# Reading a Nanobody Interface on a RelE/StbE-Family Toxin, One Substitution at a Time

The target is an addiction module toxin of the RelE/StbE family from Helicobacter; the sequence shown may be one domain of it.

Target sequence: MKVQNQRVFLELKKLCQMTSLFKRMLKSLNPQDLSKLKIMIRTILSGKQLPRNYAKHPLKSQATYLDCHVRPDLVLIYRHDNSGLLLVDLGKHNKVFKK

Starting nanobody, the first baseline, numbered like the target sequentially along the chain: QVQLVESGGGPVEAGGSLRLSCAASGRISNNYIMAWFRQAPGKEREFLSVLSWAVGILSIADSVKGRFTMSRDPAKITVYLQMNGLKPEDTAVYYCAARPMGGDDDVDFDDAWADWGQGTQVTVSS

Backbone model:
């Protein structure tokens, strides 16, 4: 894992939970996308929400899962509930939204 | 700069409950994050939970998940740690801490916790 990606991982570990999938995608993220991800997470943590109706729903229910575009073809899937903030997936649009 | 004052600690029987409070004053804002830590004698400080003023609970440590919860009351500018099912192992000084997330140009999450309370003692007897 690159040094910059490891530093971001360690700091995120202090702030939220992450799935194994998200951790893998973070490890390989290039520096430009890593910087954009940090901005997006700060935006989420500060309550400056993206426009409503951008969230994707799981097949079975009204989802607590949300999506946001870190850039046009880089999507973060996350959820936030009474247990905290969970970063679920990170990747290209067509890979993230496959069933 | 933020001033933090913890309260609500004290002796409690095993299995009991306590609610700790951390009253904040000074330049607190929606871009702050707040955390609870604890430190038992002779041990390193242990992270427990973290919350954003803007969006609420962010994370809670696995060692206390299901027993401890963190919440906030914006009207009183106070965060809480609700502790249930207390065990002798929970005996420690409990600290609250705060830090800003930085400005729009600063996206570094590495900042150390800048402001700390004095701590409040929790003692759990068997």
């Amino acid at each position: 894992m690159k040094v910059q990606n490891q530093r971001v991982f360690l700091e995120l570990k202090k702030l939220c939970q992450m799935t194994s999938l998200f951790k893998r995608m973070l490890k390989s993220l290039n520096p430009q996308d890593l910087s954009k991800l940090k901005i997006m997470i700060r935006t989420i943590l500060s309550g400056k929400q993206l426009p409503r109706n951008y969230a994707k729903h799981p097949l079975k229910s009204q989802a607590t899962y949300l999506d946001c575009h870190v850039r046009p073809d880089l999507v973060l899937i996350y959820r936030h509930d009474n247990s905290g903030l969970l970063l679920v997936d990170l990747g290209k649009h067509n890979k993230v939204f496959k069933k | 700069q933020v001033q933090l004052v913890e309260s609500g600690g004290g002796p409690v029987e095993a299995g009991g409950s306590l609610r700790l409070s951390c009253a904040a004053s000074g330049r607190i804002s929606n871009n702050y994050i707040m955390a609870w830590f604890r430190q038992a004698p002779g041990k390193e400080r242990e992270f427990l939970s973290v919350l954003s003023w803007a969006v609420g609970i962010l994370s809670i440590a696995d060692s206390v998940k299901g027993r401890f919860t963190m919440s906030r009351d914006p009207a009183k500018i106070t965060v809480y740690l609700q502790m249930n099912g207390l065990k002798p192992e929970d005996t420690a000084v409990y600290y609250c801490a705060a830090r800003p997330m930085g400005g729009d140009d600063d996206v570094d999450f590495d900042d150390a916790w800048a402001d700390w309370g004095q701590g409040t003692q929790v003692t759990v007897s068997s």

Every structure and outcome here is computed, not measured: a structure prediction model's score for the interface, rather than a laboratory assay, decides how each candidate compares with the baseline.

## 1. I57N

The first candidate replaces an isoleucine in CDR2 with asparagine. It is far inferior to the starting design by the score, so the baseline is unchanged. In that baseline, I57 packs against the target's N82, in a loop, while its backbone hydrogen-bonds to H80 on a neighbouring strand. With N57 the model no longer settles on a trustworthy placement, so no new contacts can be read. A likely reason is that asparagine is polar and gives up the greasy surface that isoleucine offers here.

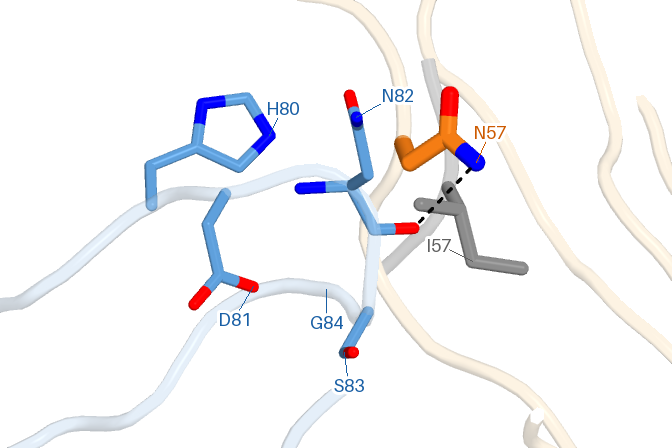
Close-up of I57N, with the old side chain in gray, the new one in orange and target residues H80, D81, N82, S83 and G84 in blue. Dashes in these pictures mark polar contacts in a single prediction; some don't hold up in repeat predictions, and the text doesn't count them.

## 2. D110L

This substitution, late in CDR3, trades a charged aspartate for leucine. The candidate is superior by the score and becomes the new baseline. D110 forms a salt bridge with the target's R7, but it also sits close to E11, which carries the same negative charge. L110 instead packs on helix residues K14 and L15, and its backbone hydrogen-bonds to E11. The change has a price, since the binder's R99 loses its salt bridge with E11. The gain probably comes from replacing an acid near another acid with a hydrophobic side chain that can cover L15.

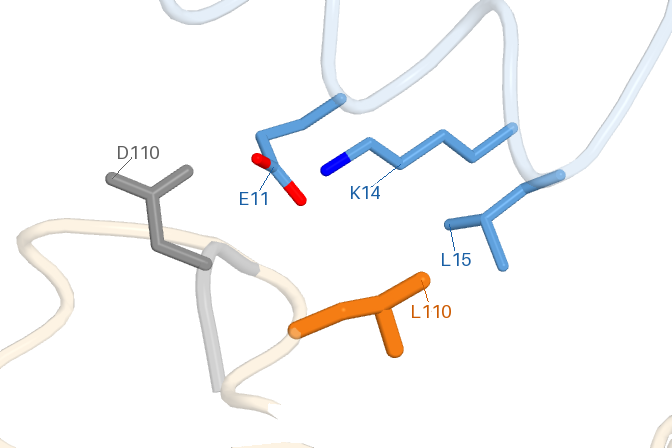
Close-up of D110L, the old binder laid onto the new pose, with target residues E11, K14 and L15.

## 3. F109K

Next to the new leucine, phenylalanine 109 becomes lysine. The modelled interaction gets much weaker, and the baseline keeps its phenylalanine. F109 lies across two target helices, touching E11, L12 and L15 on one and K38 and R42 on the other. The lysine version has no reliable pose, so its contacts are unknown. Lysine lacks the broad aromatic face of phenylalanine and brings a positive charge towards K38 and R42, which plausibly explains the drop.

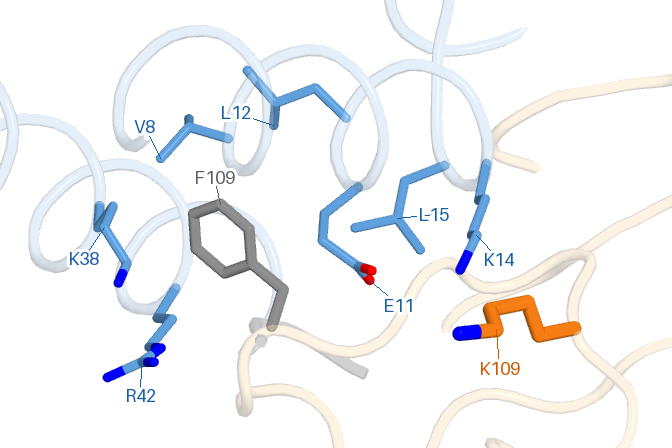
Close-up of F109K, the variant laid onto the earlier design's pose, with target residues including E11, L12, L15, K38 and R42.

## 4. G56L

Here a CDR2 glycine gains a leucine side chain. The candidate falls far below the baseline and is not carried forward. G56 has only a marginal contact with the target's H80, and the model cannot place the leucine version with confidence. The contacts therefore do not explain so large a loss. One possibility is that the loop needs the backbone freedom that glycine has and leucine lacks.

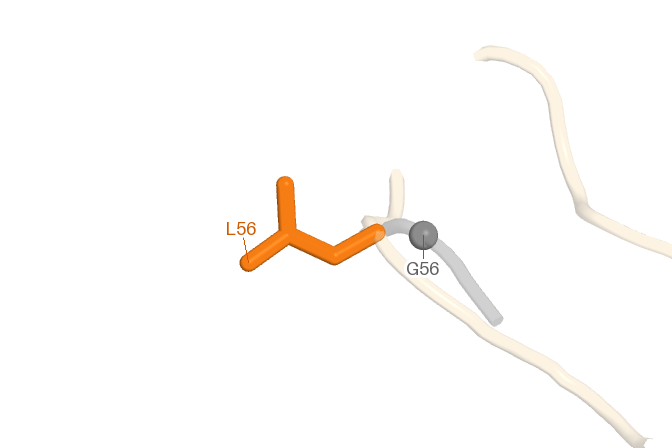
Close-up of G56L; no target residue is close enough to be drawn.

## 5. S59R

At the end of the same CDR2 stretch, a small serine is exchanged for arginine. By the score this candidate is superior, and R59 joins the baseline. S59 makes only slight contact with the target's L15, C16 and Q17, where a helix gives way to a loop. R59 packs properly on L15 and C16, and its side chain hydrogen-bonds to the backbone of K13. Length is the probable advantage: arginine can lie along the surface and still place a polar group within reach of the backbone.

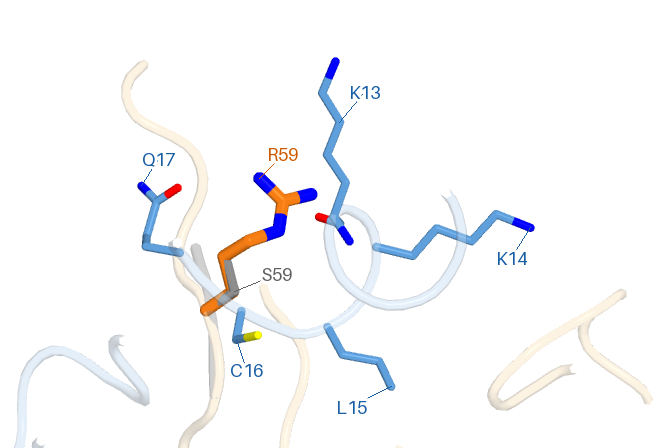
Close-up of S59R, with target residues K13, K14, L15, C16 and Q17.

## 6. L58S

The neighbouring residue, leucine 58, is cut down to serine. The result is far inferior, and leucine stays in the baseline. L58 packs on three target leucines, L15, L45 and L85, and pairs backbone to backbone with L85 on its strand. The serine version gives no dependable pose. Serine is small and polar, so it probably leaves this leucine-lined site poorly filled.

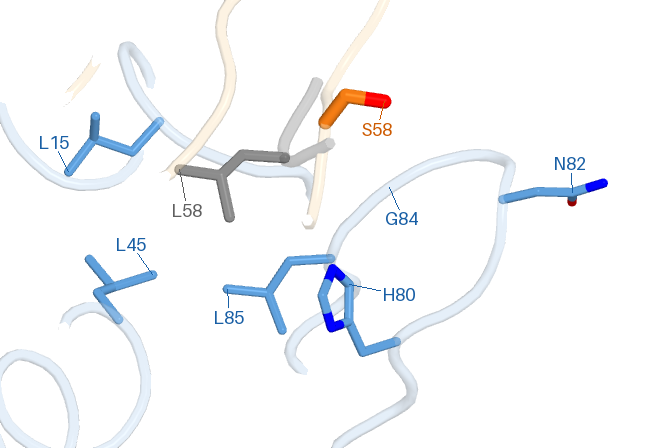
Close-up of L58S, the variant laid onto the earlier design's pose, with target residues including L15, L45 and L85.

## 7. A54L + G103H + D104S + D108N

This candidate combines one CDR2 substitution with three in CDR3. Together they make the modelled interaction much weaker, and none is kept. In the baseline, A54 packs on the target's S46. The backbones of G103 and D108 hydrogen-bond to R42, D104 lies at the edge of I39, R42 and K48, and D108 also packs on E11 despite the like charge. None of the replacements can be placed confidently. Losing the negative charge of D104 near R42 and K48 may contribute, but four changes made together cannot be ranked.

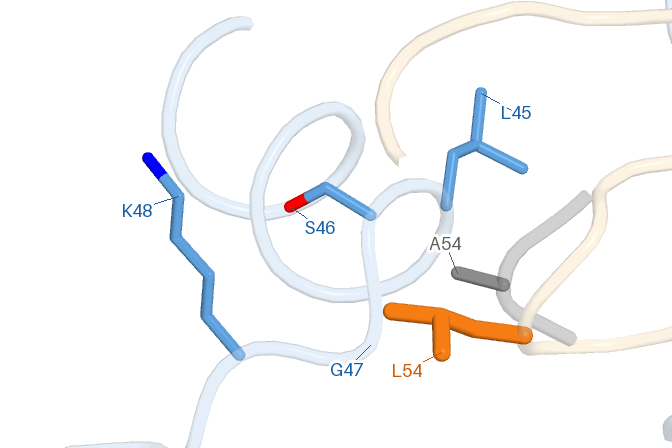
Close-up of A54L, the variant laid onto the earlier design's pose, with target residues L45, S46, G47 and K48.

## 8. V50L + V55I + P100R + V107L

Three valines are enlarged, two in CDR2 and one in CDR3, and a CDR3 proline becomes arginine. The candidate is superior by the score, and all four substitutions enter the baseline.

The clearest change is at 107. V107 only grazes the target, whereas L107 packs on E11, L12 and L15 of one helix and K38, I41 and R42 of another. I55 adds I44 to the L45 and H80 contacts that V55 already makes. L50 still packs on L15, and position 100 has no steady target contact before or after.

Elsewhere, the binder's R59 gains packing on K14, D105 gains packing on I39, and the backbone of D104 gains a hydrogen bond to R42. Against that, L58 loses L15, F109 loses E11, and D108 loses its backbone bond to R42. Larger aliphatic side chains probably bury more of the greasy surface, though the set does not show how much each one contributes.

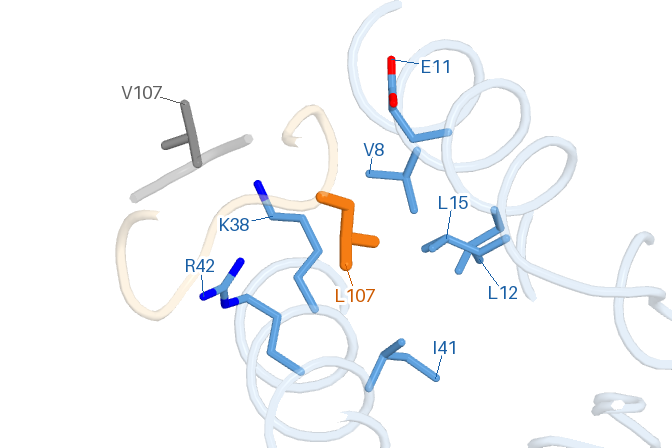
Close-up of V107L, the old binder laid onto the new pose, with target residues including L12, L15, K38, I41 and R42.

## 9. I55S + D104E + D105Y + L110F

One CDR2 residue and three in CDR3 change at once. The candidate is far inferior, so the baseline stands. There, I55 packs on I44, L45 and H80, D105 on I39, and L110 on K14 and L15, while the backbone of D104 bonds to R42. The model has no confident arrangement for the new version. Putting polar serine where isoleucine meets I44 and L45 is a plausible weakness, but the other three substitutions may matter as much.

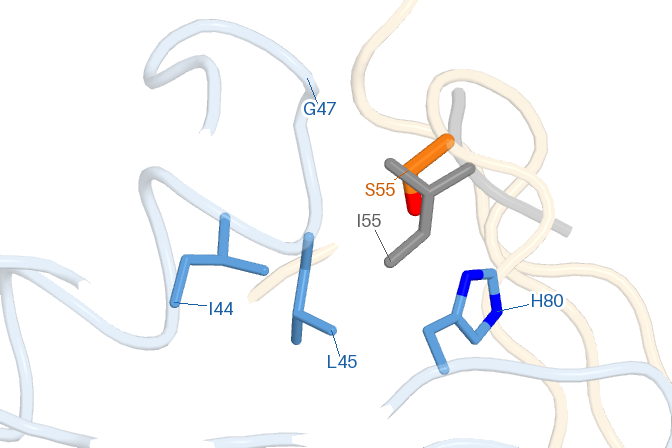
Close-up of I55S, the variant laid onto the earlier design's pose, with target residues I44, L45, G47 and H80.

## 10. I55V

Now position 55 changes alone, from isoleucine to valine. The candidate is inferior, though not drastically, and I55 remains. V55 keeps its packing on H80 but loses I44 and L45, the two hydrophobic helix residues. The backbone hydrogen bond from D104 to R42 also disappears. Valine is one carbon smaller, and that seems enough to lose the helix side of the contact.

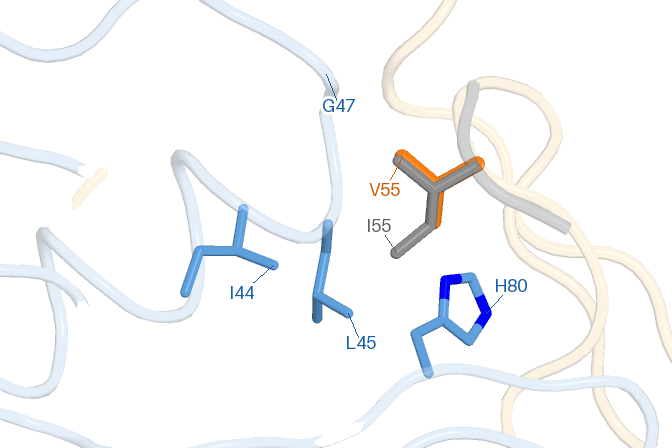
Close-up of I55V, with target residues I44, L45, G47 and H80.

## 11. S52L + I57V + L107S + D108E

Two CDR2 and two CDR3 substitutions are tested together. The score places this candidate far below the baseline, and none of the four is adopted.

This time the contacts can be compared. S52 uses its side chain to hydrogen-bond to the backbone of L45; L52 packs on L45 instead. V57 keeps the backbone bond to H80 and the packing on N82 but loses G84. L107 gives up its wide footprint on both helices, leaving S107 with a faint contact to K38. E108 lies near the like-charged E11, although its backbone bonds to R42. Beyond these sites, A54 loses S46, R59 loses K14, and D104 loses its bond to R42.

The shrinkage at 107 is the largest visible loss and a likely contributor, but the candidate does not isolate it.

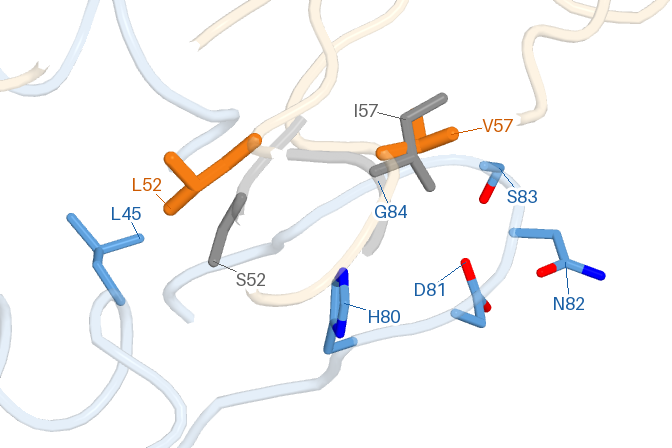
Close-up of S52L and I57V, with target residues including L45, H80, N82 and G84.

## 12. L50F

In CDR2, leucine 50 becomes phenylalanine. The modelled interaction gets weaker, and the baseline retains leucine. L50 packs on the target's L15, while F50 packs on K14 instead. The binder's D108 also loses its packing on E11. The bulkier ring probably does not fit over L15 as the leucine does, so a greasy partner is exchanged for a charged one.

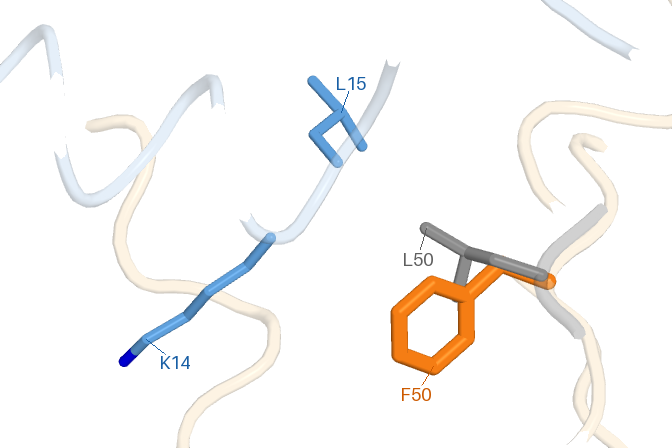
Close-up of L50F, with target residues K14 and L15.

## 13. R59E

Arginine 59 is replaced by glutamate, reversing its charge. The candidate is far inferior, and arginine stays. In the current baseline, the R59 side chain hydrogen-bonds to the backbone of both K13 and K14 and packs on K14, L15 and C16. No confident pose is available for E59. Charge alone would suggest that an acid suits a site beside two lysines, so the loss more likely reflects the missing reach and hydrogen bonds of arginine.

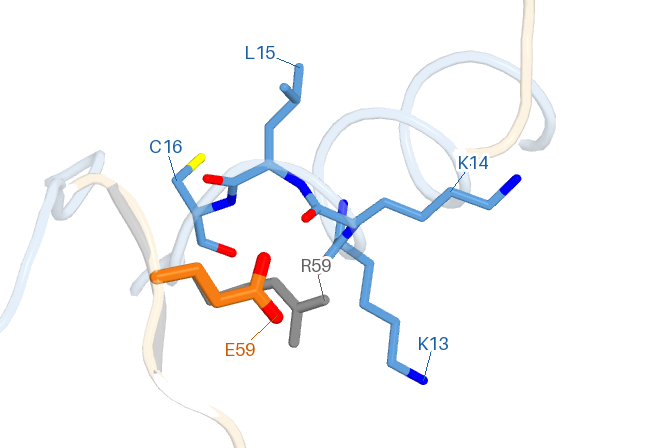
Close-up of R59E, the variant laid onto the earlier design's pose, with target residues K13, K14, L15 and C16.

## 14. L50Y

Position 50 receives another aromatic residue, tyrosine. This candidate too is inferior to the baseline, which keeps L50. Y50 packs on K14 rather than L15, and R59 loses its own packing on K14. As with phenylalanine, the size of the ring is the probable problem; the hydroxyl group brings no recorded hydrogen bond to the target.

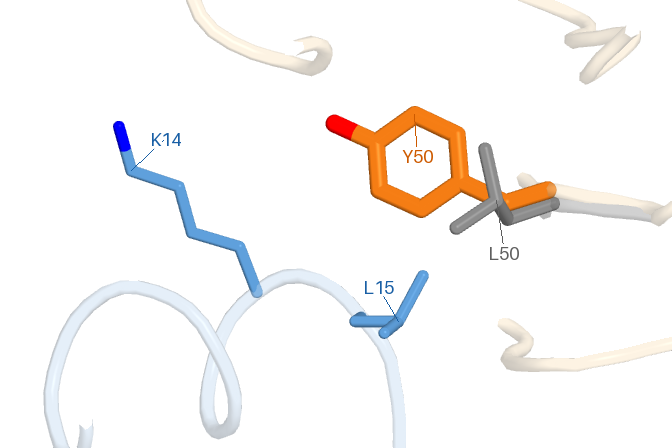
Close-up of L50Y, with target residues K14 and L15.

## 15. L58P

Leucine 58 is changed to proline. The candidate is far inferior by the score, leaving the baseline as it was. There, L58 packs on L45 and L85 and shares a backbone-to-backbone hydrogen bond with L85. The proline version cannot be positioned reliably. Proline's rigid ring restricts the backbone, which probably disrupts that pairing.

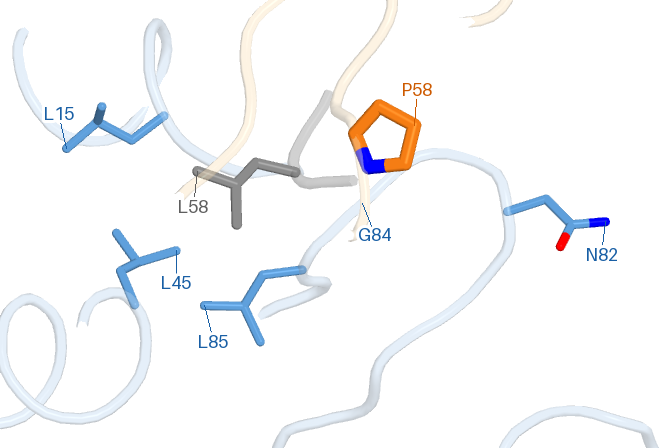
Close-up of L58P, with target residues including L15, L45 and L85.

## 16. R59D

Aspartate, shorter than glutamate, now takes the place of arginine 59. The modelled interaction again gets much weaker, and R59 is retained. What is at stake is the same: side-chain hydrogen bonds to the backbone of K13 and K14, and packing on K14, L15 and C16. The model gives no trustworthy placement for D59. Its short side chain probably cannot replace what arginine does, even with lysines nearby.

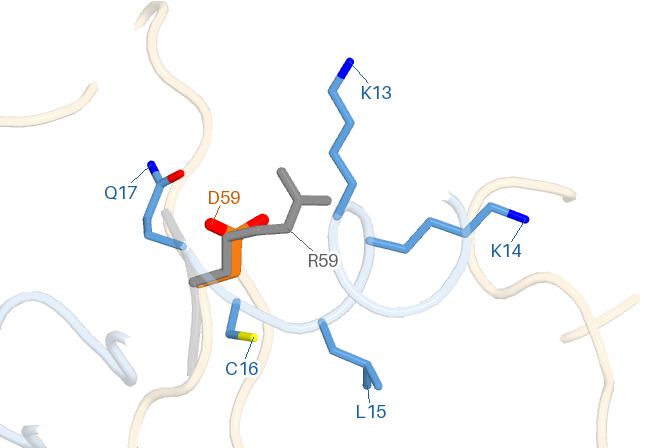
Close-up of R59D, the variant laid onto the earlier design's pose, with target residues K13, K14, L15, C16 and Q17.

## 17. G102Q

A CDR3 glycine acquires the long polar side chain of glutamine. The score barely distinguishes this candidate from the baseline, and the substitution is not carried forward. G102 hydrogen-bonds through its backbone to the target's R42, and Q102 does the same. Because the contact belongs to the backbone, the identity of the side chain probably matters little here.

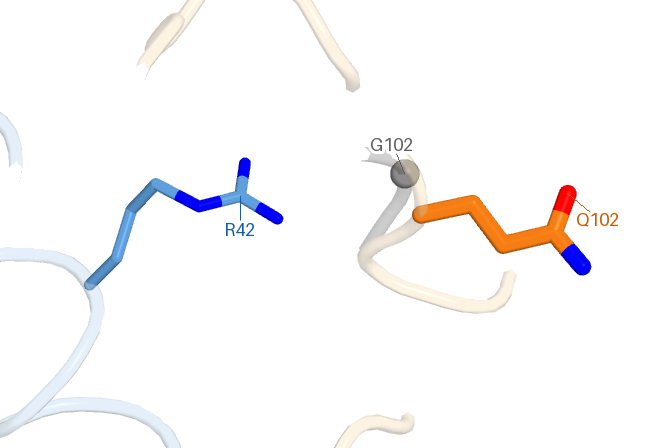
Close-up of G102Q, with target residue R42.

## 18. L107T

Leucine 107 alone becomes threonine. The candidate is inferior, so L107 is kept. T107 forms a hydrogen bond to the target's R7 but loses the leucine's packing on E11, L12, L15, K38, I41 and R42. The binder's F109 partly compensates by packing on L12, K38 and I41. Meanwhile R59 loses its bond to the K13 backbone and its packing on K14, and D105 loses I39. One new polar contact apparently does not repay the lost hydrophobic cover.

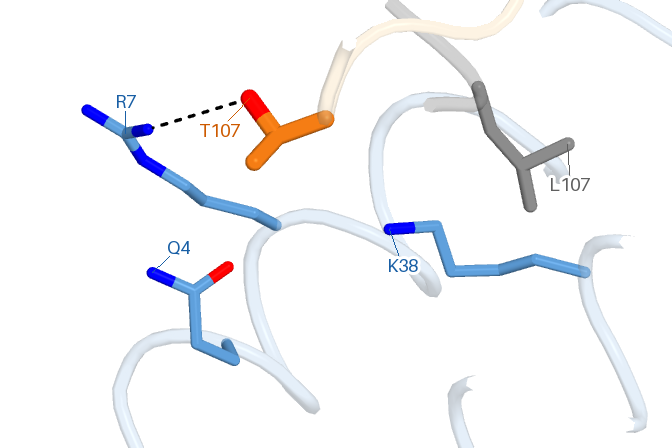
Close-up of L107T, the old binder laid onto the new pose, with target residues Q4, R7 and K38.

## 19. L58I + R59N + L107N + L110W

Two CDR2 and two CDR3 positions change together. The candidate is inferior by the score, and the baseline is unchanged.

I58 preserves every contact of L58. N59 still packs on L15 and C16 and hydrogen-bonds to Q17, but loses the backbone bonds to K13 and K14. N107 keeps only a backbone bond to K38, and W110 packs on E11 and L15 rather than K14 and L15. F109 gains L12 and K38, while the G102 bond to R42, D105 packing on I39 and D108 packing on E11 all vanish.

Polar asparagine in place of L107 is a reasonable suspect, but the blame remains shared.

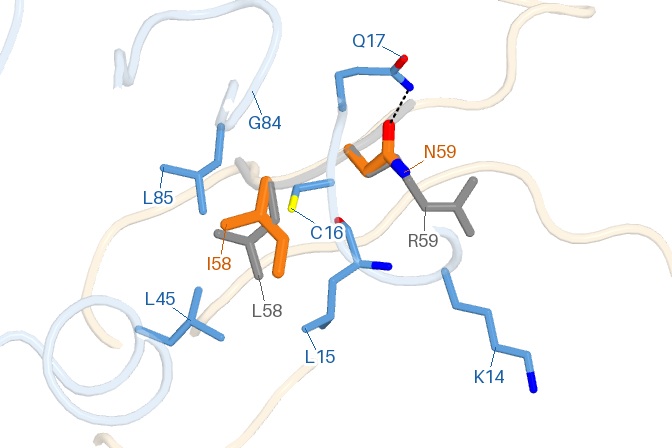
Close-up of L58I and R59N, with target residues including K14, L15, C16, Q17, L45 and L85.

## The final design and what this target wants

The best design overall is the baseline set by candidate 8, which carries V50L, V55I, S59R, P100R, V107L and D110L. It is far superior to the starting design by the score.

Final sequence: QVQLVESGGGPVEAGGSLRLSCAASGRISNNYIMAWFRQAPGKEREFLSLLSWAIGILRIADSVKGRFTMSRDPAKITVYLQMNGLKPEDTAVYYCAARRMGGDDDLDFLDAWADWGQGTQVTVSS

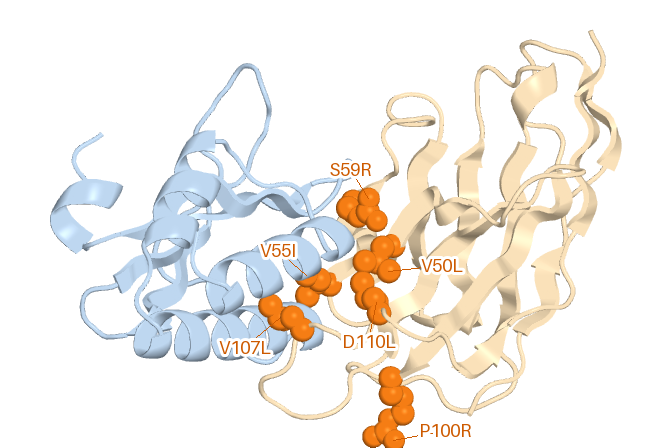
The whole final complex, with the target in pale blue, the binder in pale orange and the side chains that differ from the start as orange spheres.

The predictions favor a greasy core flanked by well-placed polar contacts. In CDR3, position 107 calls for leucine, which spans both target helices; threonine alone is inferior, and the groups containing serine or asparagine also fail. Phenylalanine suits 109, where lysine is strongly disfavored. Leucine at 110 improves on an aspartate close to E11, while larger aromatics there appear only in failed groups.

In CDR2, position 50 prefers an aliphatic side chain over L15 to an aromatic ring, though leucine's advantage over valine is not isolated. Position 55 favors isoleucine over valine, for its reach to I44 and L45. Isoleucine at 57 and leucine at 58 are best left in place: asparagine at 57, and serine or proline at 58, are far inferior. Valine at 57 and isoleucine at 58 keep most or all of the contacts but are never tested alone. Glycine at 56 should also stay.

Position 59 wants arginine, long enough to cover L15 and C16 and hydrogen-bond to the helix backbone. Acids fail there despite the nearby lysines. Around R42, several CDR3 contacts come from the binder's backbone, which may be why 102 tolerates glutamine. The roles of the neighbouring aspartates remain uncertain, because they change only in groups.

The main things to avoid are polar replacements in the greasy core, an acid at 110 beside E11, and the assumption that opposite charge alone makes a good contact.